Interviewer: The target is a GCN5 family acetyltransferase: MPNIELRTAGSRDIVRCAELLGELFSQEHEFIPDPQAQKRGLELVVDHPETGRVFVCVIDGKVEGMVMLLFTVSTFLGRKVALLEDMIVDPSWRARGIGTLLLRHAVSFAESEGFGRITLLTDRDNSAAQEFYQRAGFLFSSMRVMRKPVEVL

The starting minibinder is: SDEEARELAREYSRLVIEFNRLAREKGREPTPEERKTINVLKALIYEDSDEDEEQRFERIKRTIREAIEKLRRYIEELKR

Backbone model:
């Protein structure tokens, strides 16, 4: 059996995590992802642990999966809350429950740190993901997501 | 092998990018079959199977190859 470890990512993991993110975003967008943007984004979180946390699944010494929590606040709950982003597993390790390990680790962290809620966005057409999160206790929200691009020159 | 699955995943991802671009240019939503194909690799992230390593690798590679063939067909159809 492979040696599997769940841990928080450090600076040494950024390059490999950027590779995983590049694969993820290639499946979600109409343009090839920019690797430098992924590295910059990872640095913003990994190097500033008050902003969020990246968790990695290490298999036989190599990072093969990741998930990110980004921290914010609910004034209603009076607690920190988190956005779950960037759940990805290397294609060679899929269908082996790695997503479950990553999610359990992230939820355990949030509980131990007193977070009041975890929110995520998932594709309306990915029923496997939706069922997976529902089994883990996530509930669909009645709210709609709206976005405005912001351009600063 | 690991390398083969990764290479197949890269080709699959390239084809998804191309399909999404063309579908957007044509103002057309993916059909249910197309949506299933576009999500096939991401859906595997959320599975847990008790297959042995060899069976799992072969199933993943077969799944990706089938999706690649479908995507190539969908892209050809969109270009008409």
């Amino acid at each position: 059996m492979p040696n599997i470890e769940l841990r928080t990512a450090g600076s040494r993991d950024i390059v490999r995590c950027a590779e995983l993110l590049g694969e993820l975003f290639s499946q979600e967008h109409e343009f090839i992802p920019d690797p430098q943007a992924q590295k910059r984004g990872l640095e913003l979180v990994v190097d500033h642990p008050e902003t969020g946390r990246v968790f990695v699944c290490v298999i036989d010494g190599k990072v093969e999966g990741m998930v990110m929590l980004l921290f914010t606040v609910s004034t209603f709950l009076g607690r920190k809350v988190a956005l779950l982003e960037d759940m990805i597993v290397d294609p060679s390790w899929r269908a082996r429950g790695i997503g479950t390990l990553l999610l359990r680790h992230a939820v355990s962290f949030a509980e131990s740190e007193g977070f009041g809620r975890i929110t995520l966005l998932t594709d309306r057409d990915n029923s496997a993901a939706q069922e997976f999160y529902q089994r883990a206790g996530f509930l669909f929200s009645s709210m709609r997501v709206m976005r405005k691009p912001v351009e600063v020159l | 092998s690991d390398e083969e699955a990764r290479e197949l995943a890269r080709e699959y991802s390239r084809l998804v990018i191309e399909f999404n671009r063309l579908a957007r240019e044509k103002g057309r939503e993916p059909t249910p079959e197309e949506r299933k194909t576009i999500n096939v690799l991401k859906a595997l992230i959320y599975e847990d199977s008790d297959e042995d390593e060899e069976q799992r690798f072969e199933r993943i590679k077969r799944t990706i190859r089938e999706a690649i063939e479908k995507l190539r067909r969908y892209i050809e159809e969109l270009k008409r």

Designer: All structures and binding effects here are computed, not measured, and may be mistaken.

Interviewer: The binder's D2, in helix 1, only grazes target S92. Is the predicted effect of D2R on affinity positive, negative, or null?

Designer: Positive. Arginine lies against target S92 and W93, and binder R6 gains a hydrogen bond to S92, though a few contacts elsewhere lapse. The longer side chain probably reaches this target loop more easily. This variant becomes the parent, the design that further changes build on.

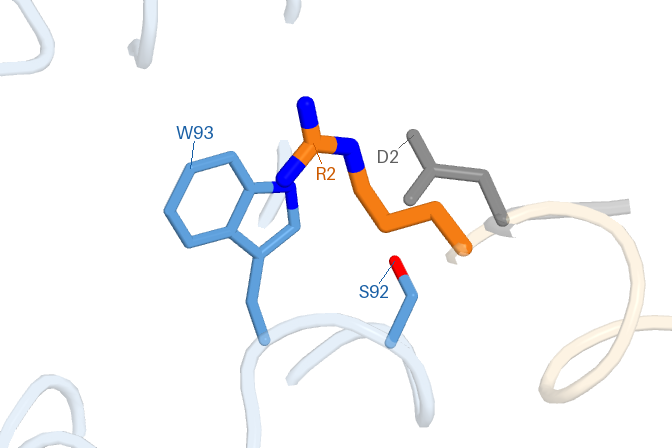
D2R beside target S92 and W93, with the old side chain gray, the new one orange and target residues blue. Throughout, dashed lines are the polar contacts of just the one model drawn; the text counts only contacts that most of the models share.

Interviewer: L44, in binder helix 2, rests against target R94 and shares a backbone hydrogen bond with A95. Is L44M likely to hurt the interaction?

Designer: No, it is predicted to stay about the same. Methionine keeps both contacts, so another flexible, nonpolar side chain seems to serve equally well. The parent keeps leucine.

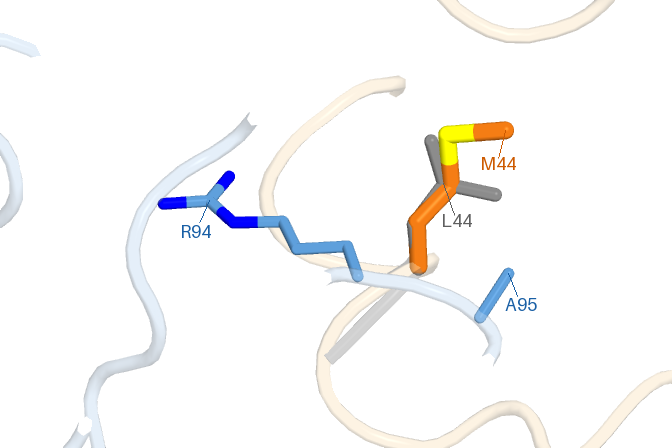
L44M with target R94 and A95.

Interviewer: Binder R56, in helix 3, hydrogen-bonds to the target backbone at S92 and R94 and touches A95 and the like-charged R96. Hypothetically, would R56K make binding worse or better?

Designer: Worse, by prediction. Lysine still touches A95 and R96, but bonds to the backbone of A95 instead. Its single amino group probably cannot bridge S92 and R94 as arginine's broad guanidinium group does.

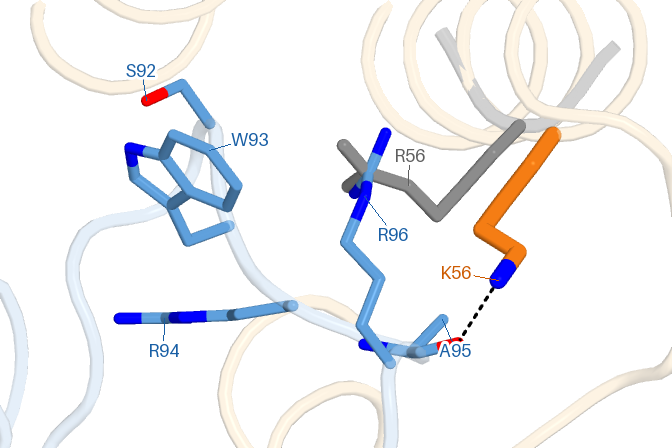
R56K beside the target loop from S92 to R96.

Interviewer: V16, in binder helix 1, touches target Q27. Assuming V16Y were built, would it beat the parent?

Designer: Probably not; they are predicted to be even. Tyrosine spreads over target S26 through H29 and hydrogen-bonds to the backbone of E28 and H29. The added contacts bring no clear benefit, perhaps because stripping water from this polar surface offsets them.

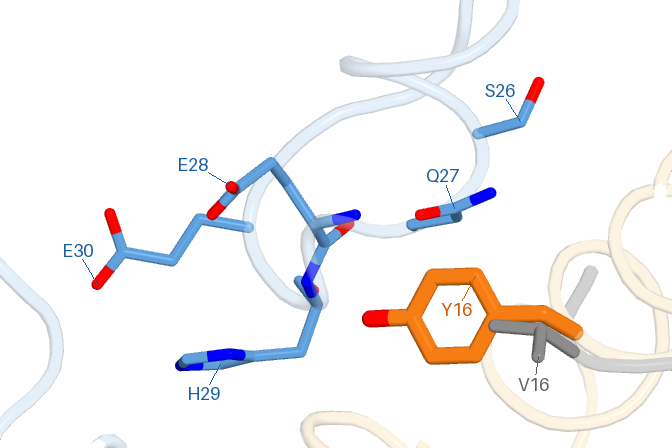
V16Y with target residues S26 through E30.

Interviewer: R28 sits in a binder loop, with no lasting contact with the target. Say we engineered in R28V. Gain, loss, or no real change?

Designer: No real change is expected. Valine doesn't engage the target either, presumably because the position lies outside the interface.

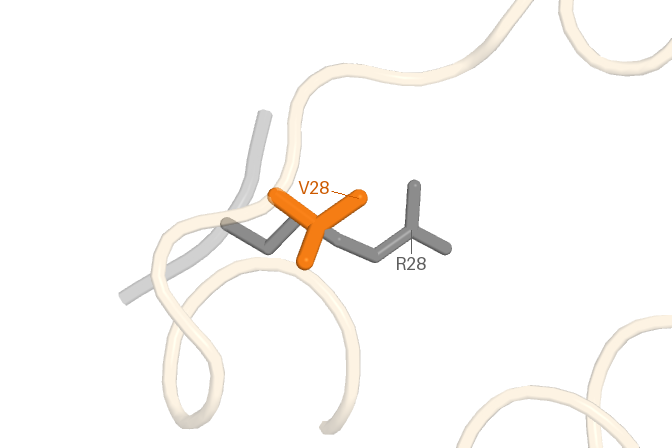
R28V, with no target residue near enough to draw.

Interviewer: Binder I45, in helix 2, nestles against target M87, I88, V89 and R94. Is the effect of I45W positive, negative, or null?

Designer: Strongly negative in the prediction. The variant cannot be placed reliably on the target, so its contacts are unknown. Tryptophan is probably too bulky for the space isoleucine fills.

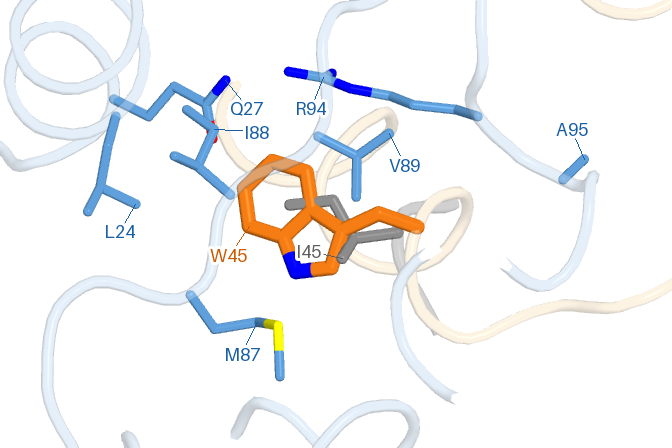
I45W with target residues including M87, I88, V89 and R94.

Interviewer: R6, in binder helix 1, forms salt bridges with target E64 and D90 and a hydrogen bond with S92, though target R16 and K62 are close. Is R6N likely to hurt?

Designer: Yes, predicted binding weakens. Asparagine only skims target D90, P91 and S92. Short and neutral, it gives up the salt bridges, which apparently outweighs any relief from the nearby positive charges.

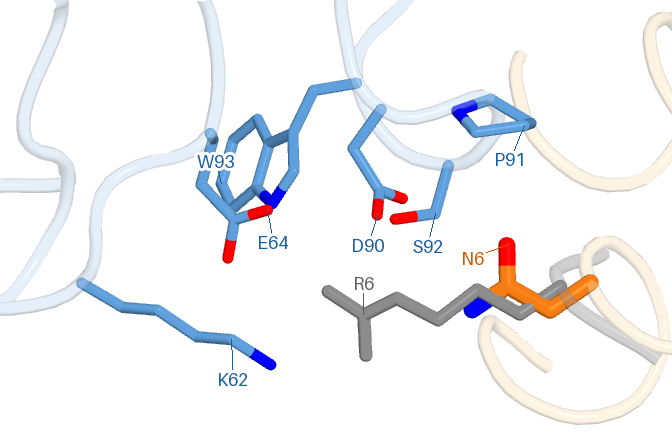
R6N with target K62, E64 and D90 through W93.

Interviewer: Back to binder L44, which lies against target R94 and bonds to A95's backbone. Would L44V make binding worse or better?

Designer: Worse, as modelled. Valine keeps those contacts and also leans on A95, but binder E47 loses its backbone bond to target R96, and binder I45 and Y46 lose some packing. Unlike leucine and methionine, valine branches right beside the backbone, which may unsettle this end of the helix.

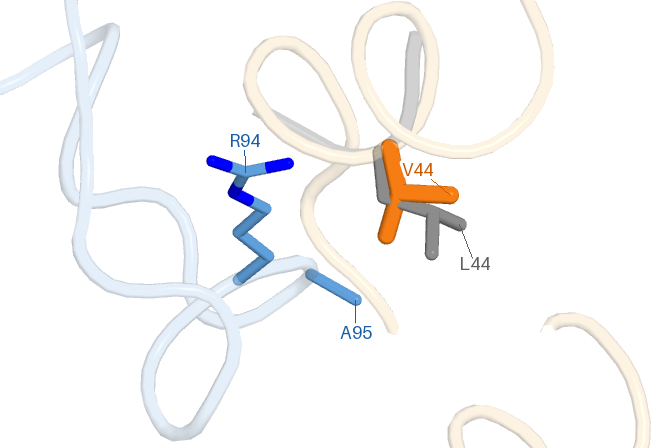
L44V with target R94 and A95.

Interviewer: Binder R35, in helix 2, makes a salt bridge with target D125, near target R124. If R35A were built, would it outdo the parent?

Designer: Probably not; the prediction puts them level. Alanine still touches D125 but cannot pair with its charge. The bridge may be worth little when it also brings repulsion from R124.

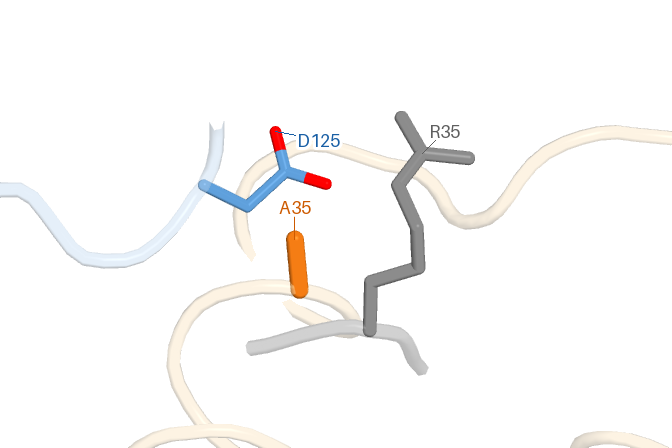
R35A beside target D125.

Interviewer: S13, in binder helix 1, hydrogen-bonds to target Q27. Say we put in S13N. Gain, loss, or no real change?

Designer: No real change in computed binding. Asparagine keeps that bond and adds contact with target S26, while binder V16 loses touch with Q27. Either small polar residue seems adequate.

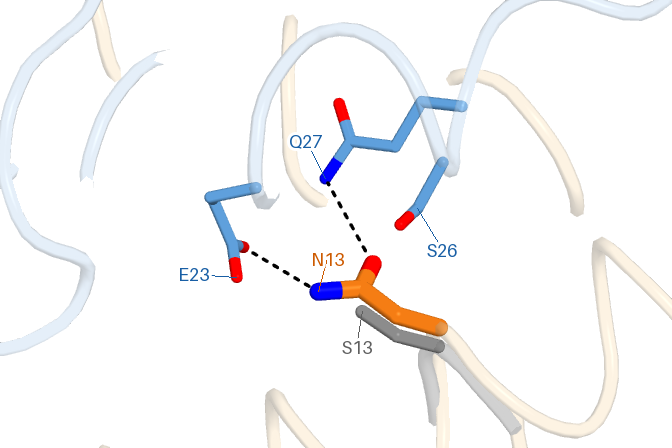
S13N with target E23, S26 and Q27.

Interviewer: In the parent, I17 of helix 1 leans on target S26. Is the effect of I17N positive, negative, or null?

Designer: Null, according to the prediction. Asparagine makes only glancing contact with target S26 and E28, which suggests that isoleucine's packing here contributes little.

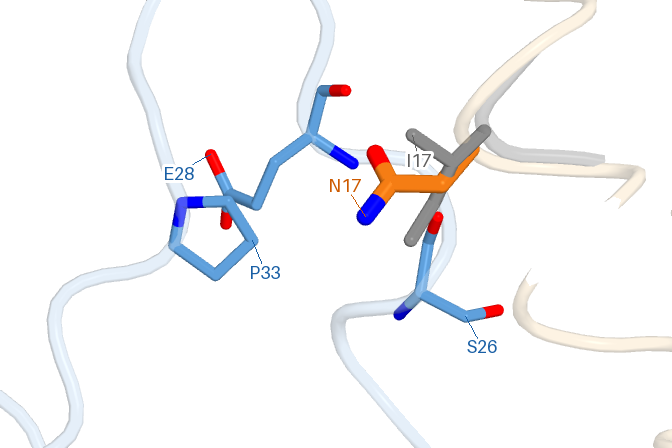
I17N with target S26, E28 and P33.

Interviewer: Binder A5, in helix 1, touches target S92. Is A5V likely to hurt the interaction?

Designer: No, it is actually predicted to help. Valine reaches target P91 as well as S92, and binder R2 gains a bond to S92's backbone. That bond also appears in variants that bring no gain, so nonpolar contact with the proline ring is the likelier cause. The parent is now D2R/A5V.

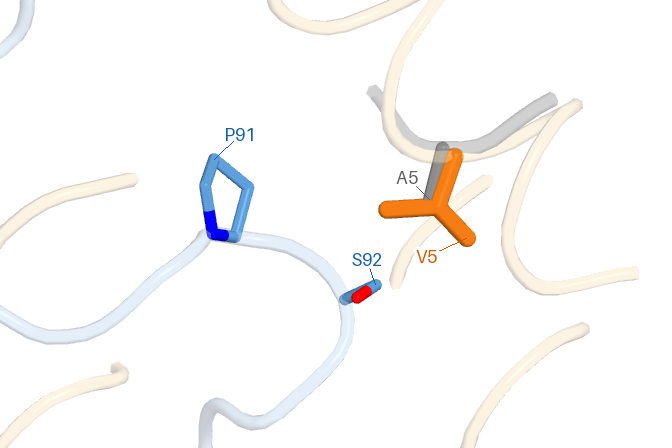
A5V beside target P91 and S92.

Interviewer: K42, in binder helix 2, forms salt bridges with target E28 and D123. Hypothetically, would K42M make binding worse or better?

Designer: Neither, as computed. Methionine gives up the bridges and settles against target L24, Q27 and I88. The new packing may roughly repay the lost charge pairing.

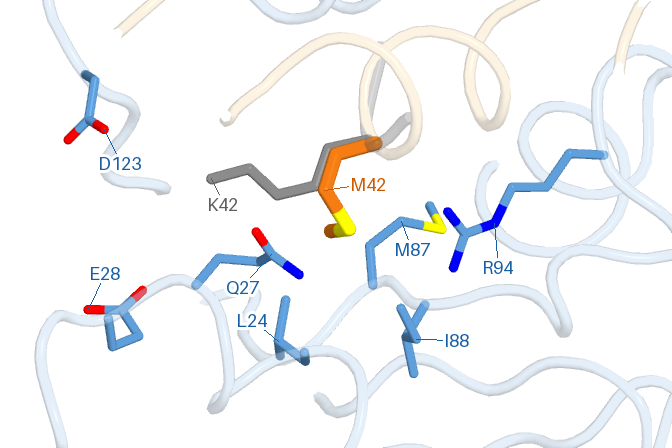
K42M with target residues including L24, Q27, E28, I88 and D123.

Interviewer: Binder R56 still bonds to the target backbone at S92 and R94 and lies against R96. Assuming R56A were built, would it beat the parent?

Designer: Probably not; it is predicted to fall short. Alanine loses those bonds and hardly reaches R96, and binder E53 loses its salt bridge to R96. Together with the lysine result, this suggests that arginine's reach and bonding geometry matter more than charge alone.

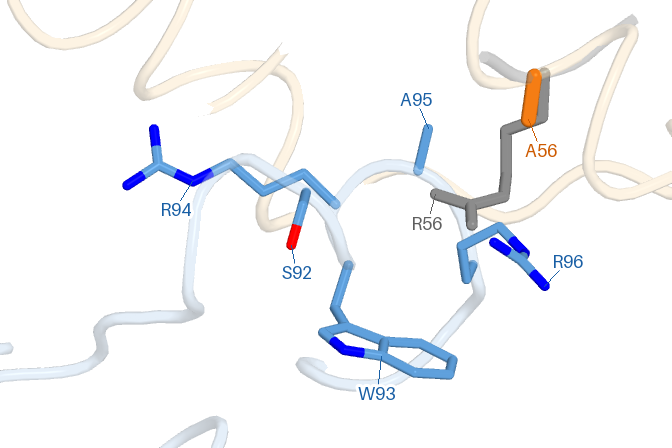
R56A beside target residues S92 through R96.

Interviewer: Binder L41, in helix 2, hydrogen-bonds through its backbone to target R94. Say we engineered in L41V. Gain, loss, or no real change?

Designer: No real change is predicted. Valine keeps the bond, although binder K42 loses its bridge to target D123 and binder Y46 its contact with target M87. A smaller nonpolar side chain appears sufficient.

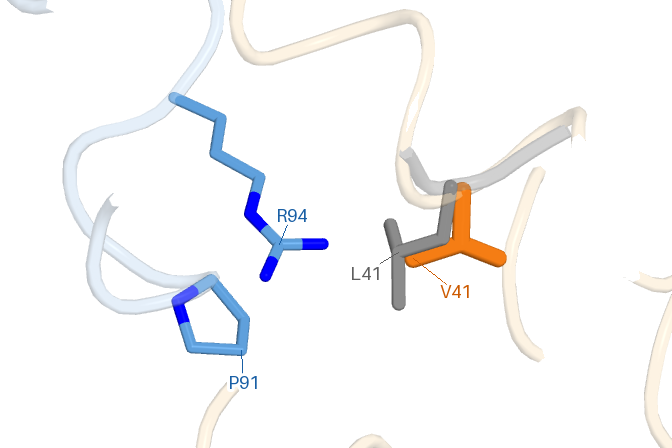
L41V with target P91 and R94.

Interviewer: So the parent keeps L41 and its backbone bond to target R94. Is the effect of L41D positive, negative, or null?

Designer: Negative, and the predicted loss is large. Aspartate keeps the backbone bond, and adds a salt bridge with R94 and a hydrogen bond with target Q27, so the contacts don't explain it. Partly burying a charge may cost more than those bonds return.

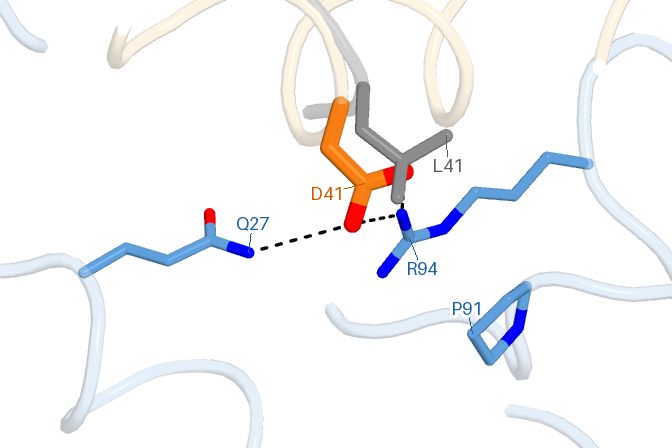
L41D with target Q27, P91 and R94.

Interviewer: At that same leucine beside target R94, is L41H likely to hurt?

Designer: Yes, weaker binding is expected. A side-chain hydrogen bond to R94 replaces the backbone one, and binder R24 loses its salt bridge with target E30. Taken with valine and aspartate, histidine suggests that this position prefers an aliphatic side chain to a polar one.

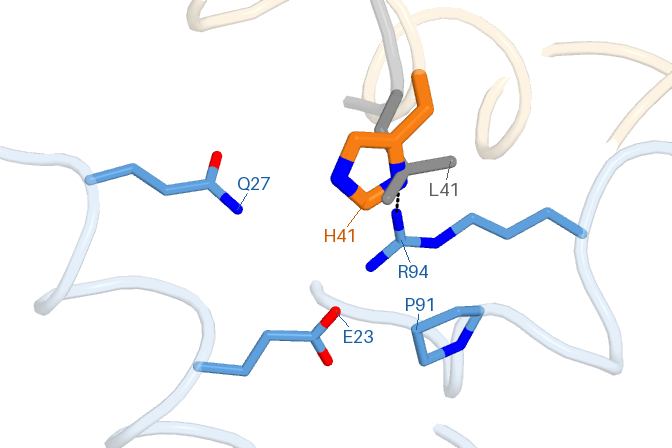
L41H with target E23, Q27, P91 and R94.

Interviewer: Y46, in binder helix 2, sits among target M87, A128, A129, F132 and Y133. Would Y46F make binding worse or better?

Designer: Neither, in the prediction. Phenylalanine keeps all those neighbours except A128. The ring probably does the work in this largely nonpolar patch, with little help from the hydroxyl.

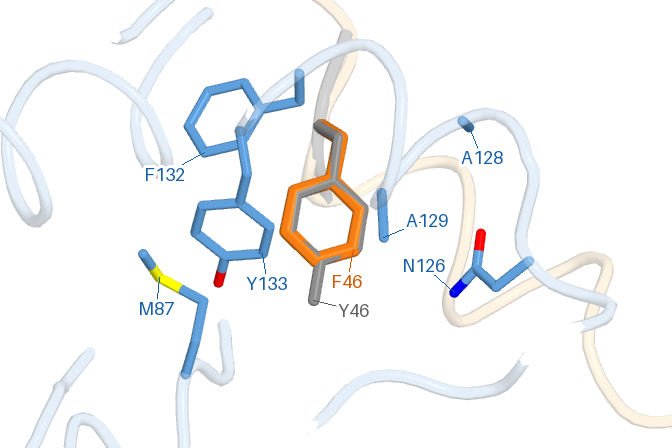
Y46F with target residues including M87, A128, A129, F132 and Y133.

Interviewer: F57, in helix 3 of the parent, just brushes target S92. If F57L were built, would it beat the parent?

Designer: Most likely, yes, going by the prediction. Leucine sits against S92, and binder L41 regains packing against target R94. The smaller side chain may let the binder settle more closely on this loop. The change is kept.

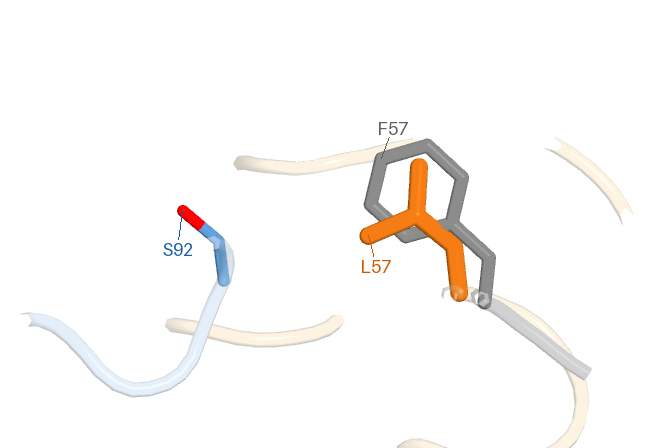
F57L beside target S92.

Interviewer: Which design comes out best overall?

Designer: D2R/A5V/F57L, which is predicted to bind far better than the starting design and has a confidently modelled interface. Its sequence is: SREEVRELAREYSRLVIEFNRLAREKGREPTPEERKTINVLKALIYEDSDEDEEQRLERIKRTIREAIEKLRRYIEELKR

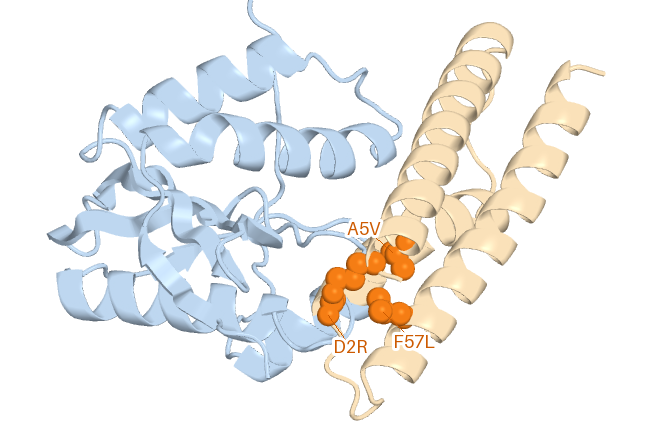
The final complex, with the target pale blue, the binder pale orange and the side chains changed by D2R/A5V/F57L as orange spheres.

Interviewer: What does this target want from a binder?

Designer: The predictions favor a close fit along the target's stretch from M87 to G97. Every retained change touches target S92: a long arginine at binder position 2, and aliphatic side chains at 5 and 57. They also favor arginine at 6, to pair with target D90, and at 56, to bridge the loop's backbone. Binder residues 44, 47 and 49 hold the same loop backbone to backbone.

In binder helix 2, the preference is for leucine or valine at 41, leucine or methionine at 44, isoleucine at 45 and an aromatic ring at 46, though only aromatics are compared there. Binder positions 13, 16, 17, 28, 35 and 42 tolerate the changes tried without benefiting.

The predictions argue against tryptophan's bulk at 45, aspartate or histidine at 41, valine at 44, and shorter replacements for the arginines at 6 and 56. Extra hydrogen bonds or salt bridges alone are no assurance of better predicted binding.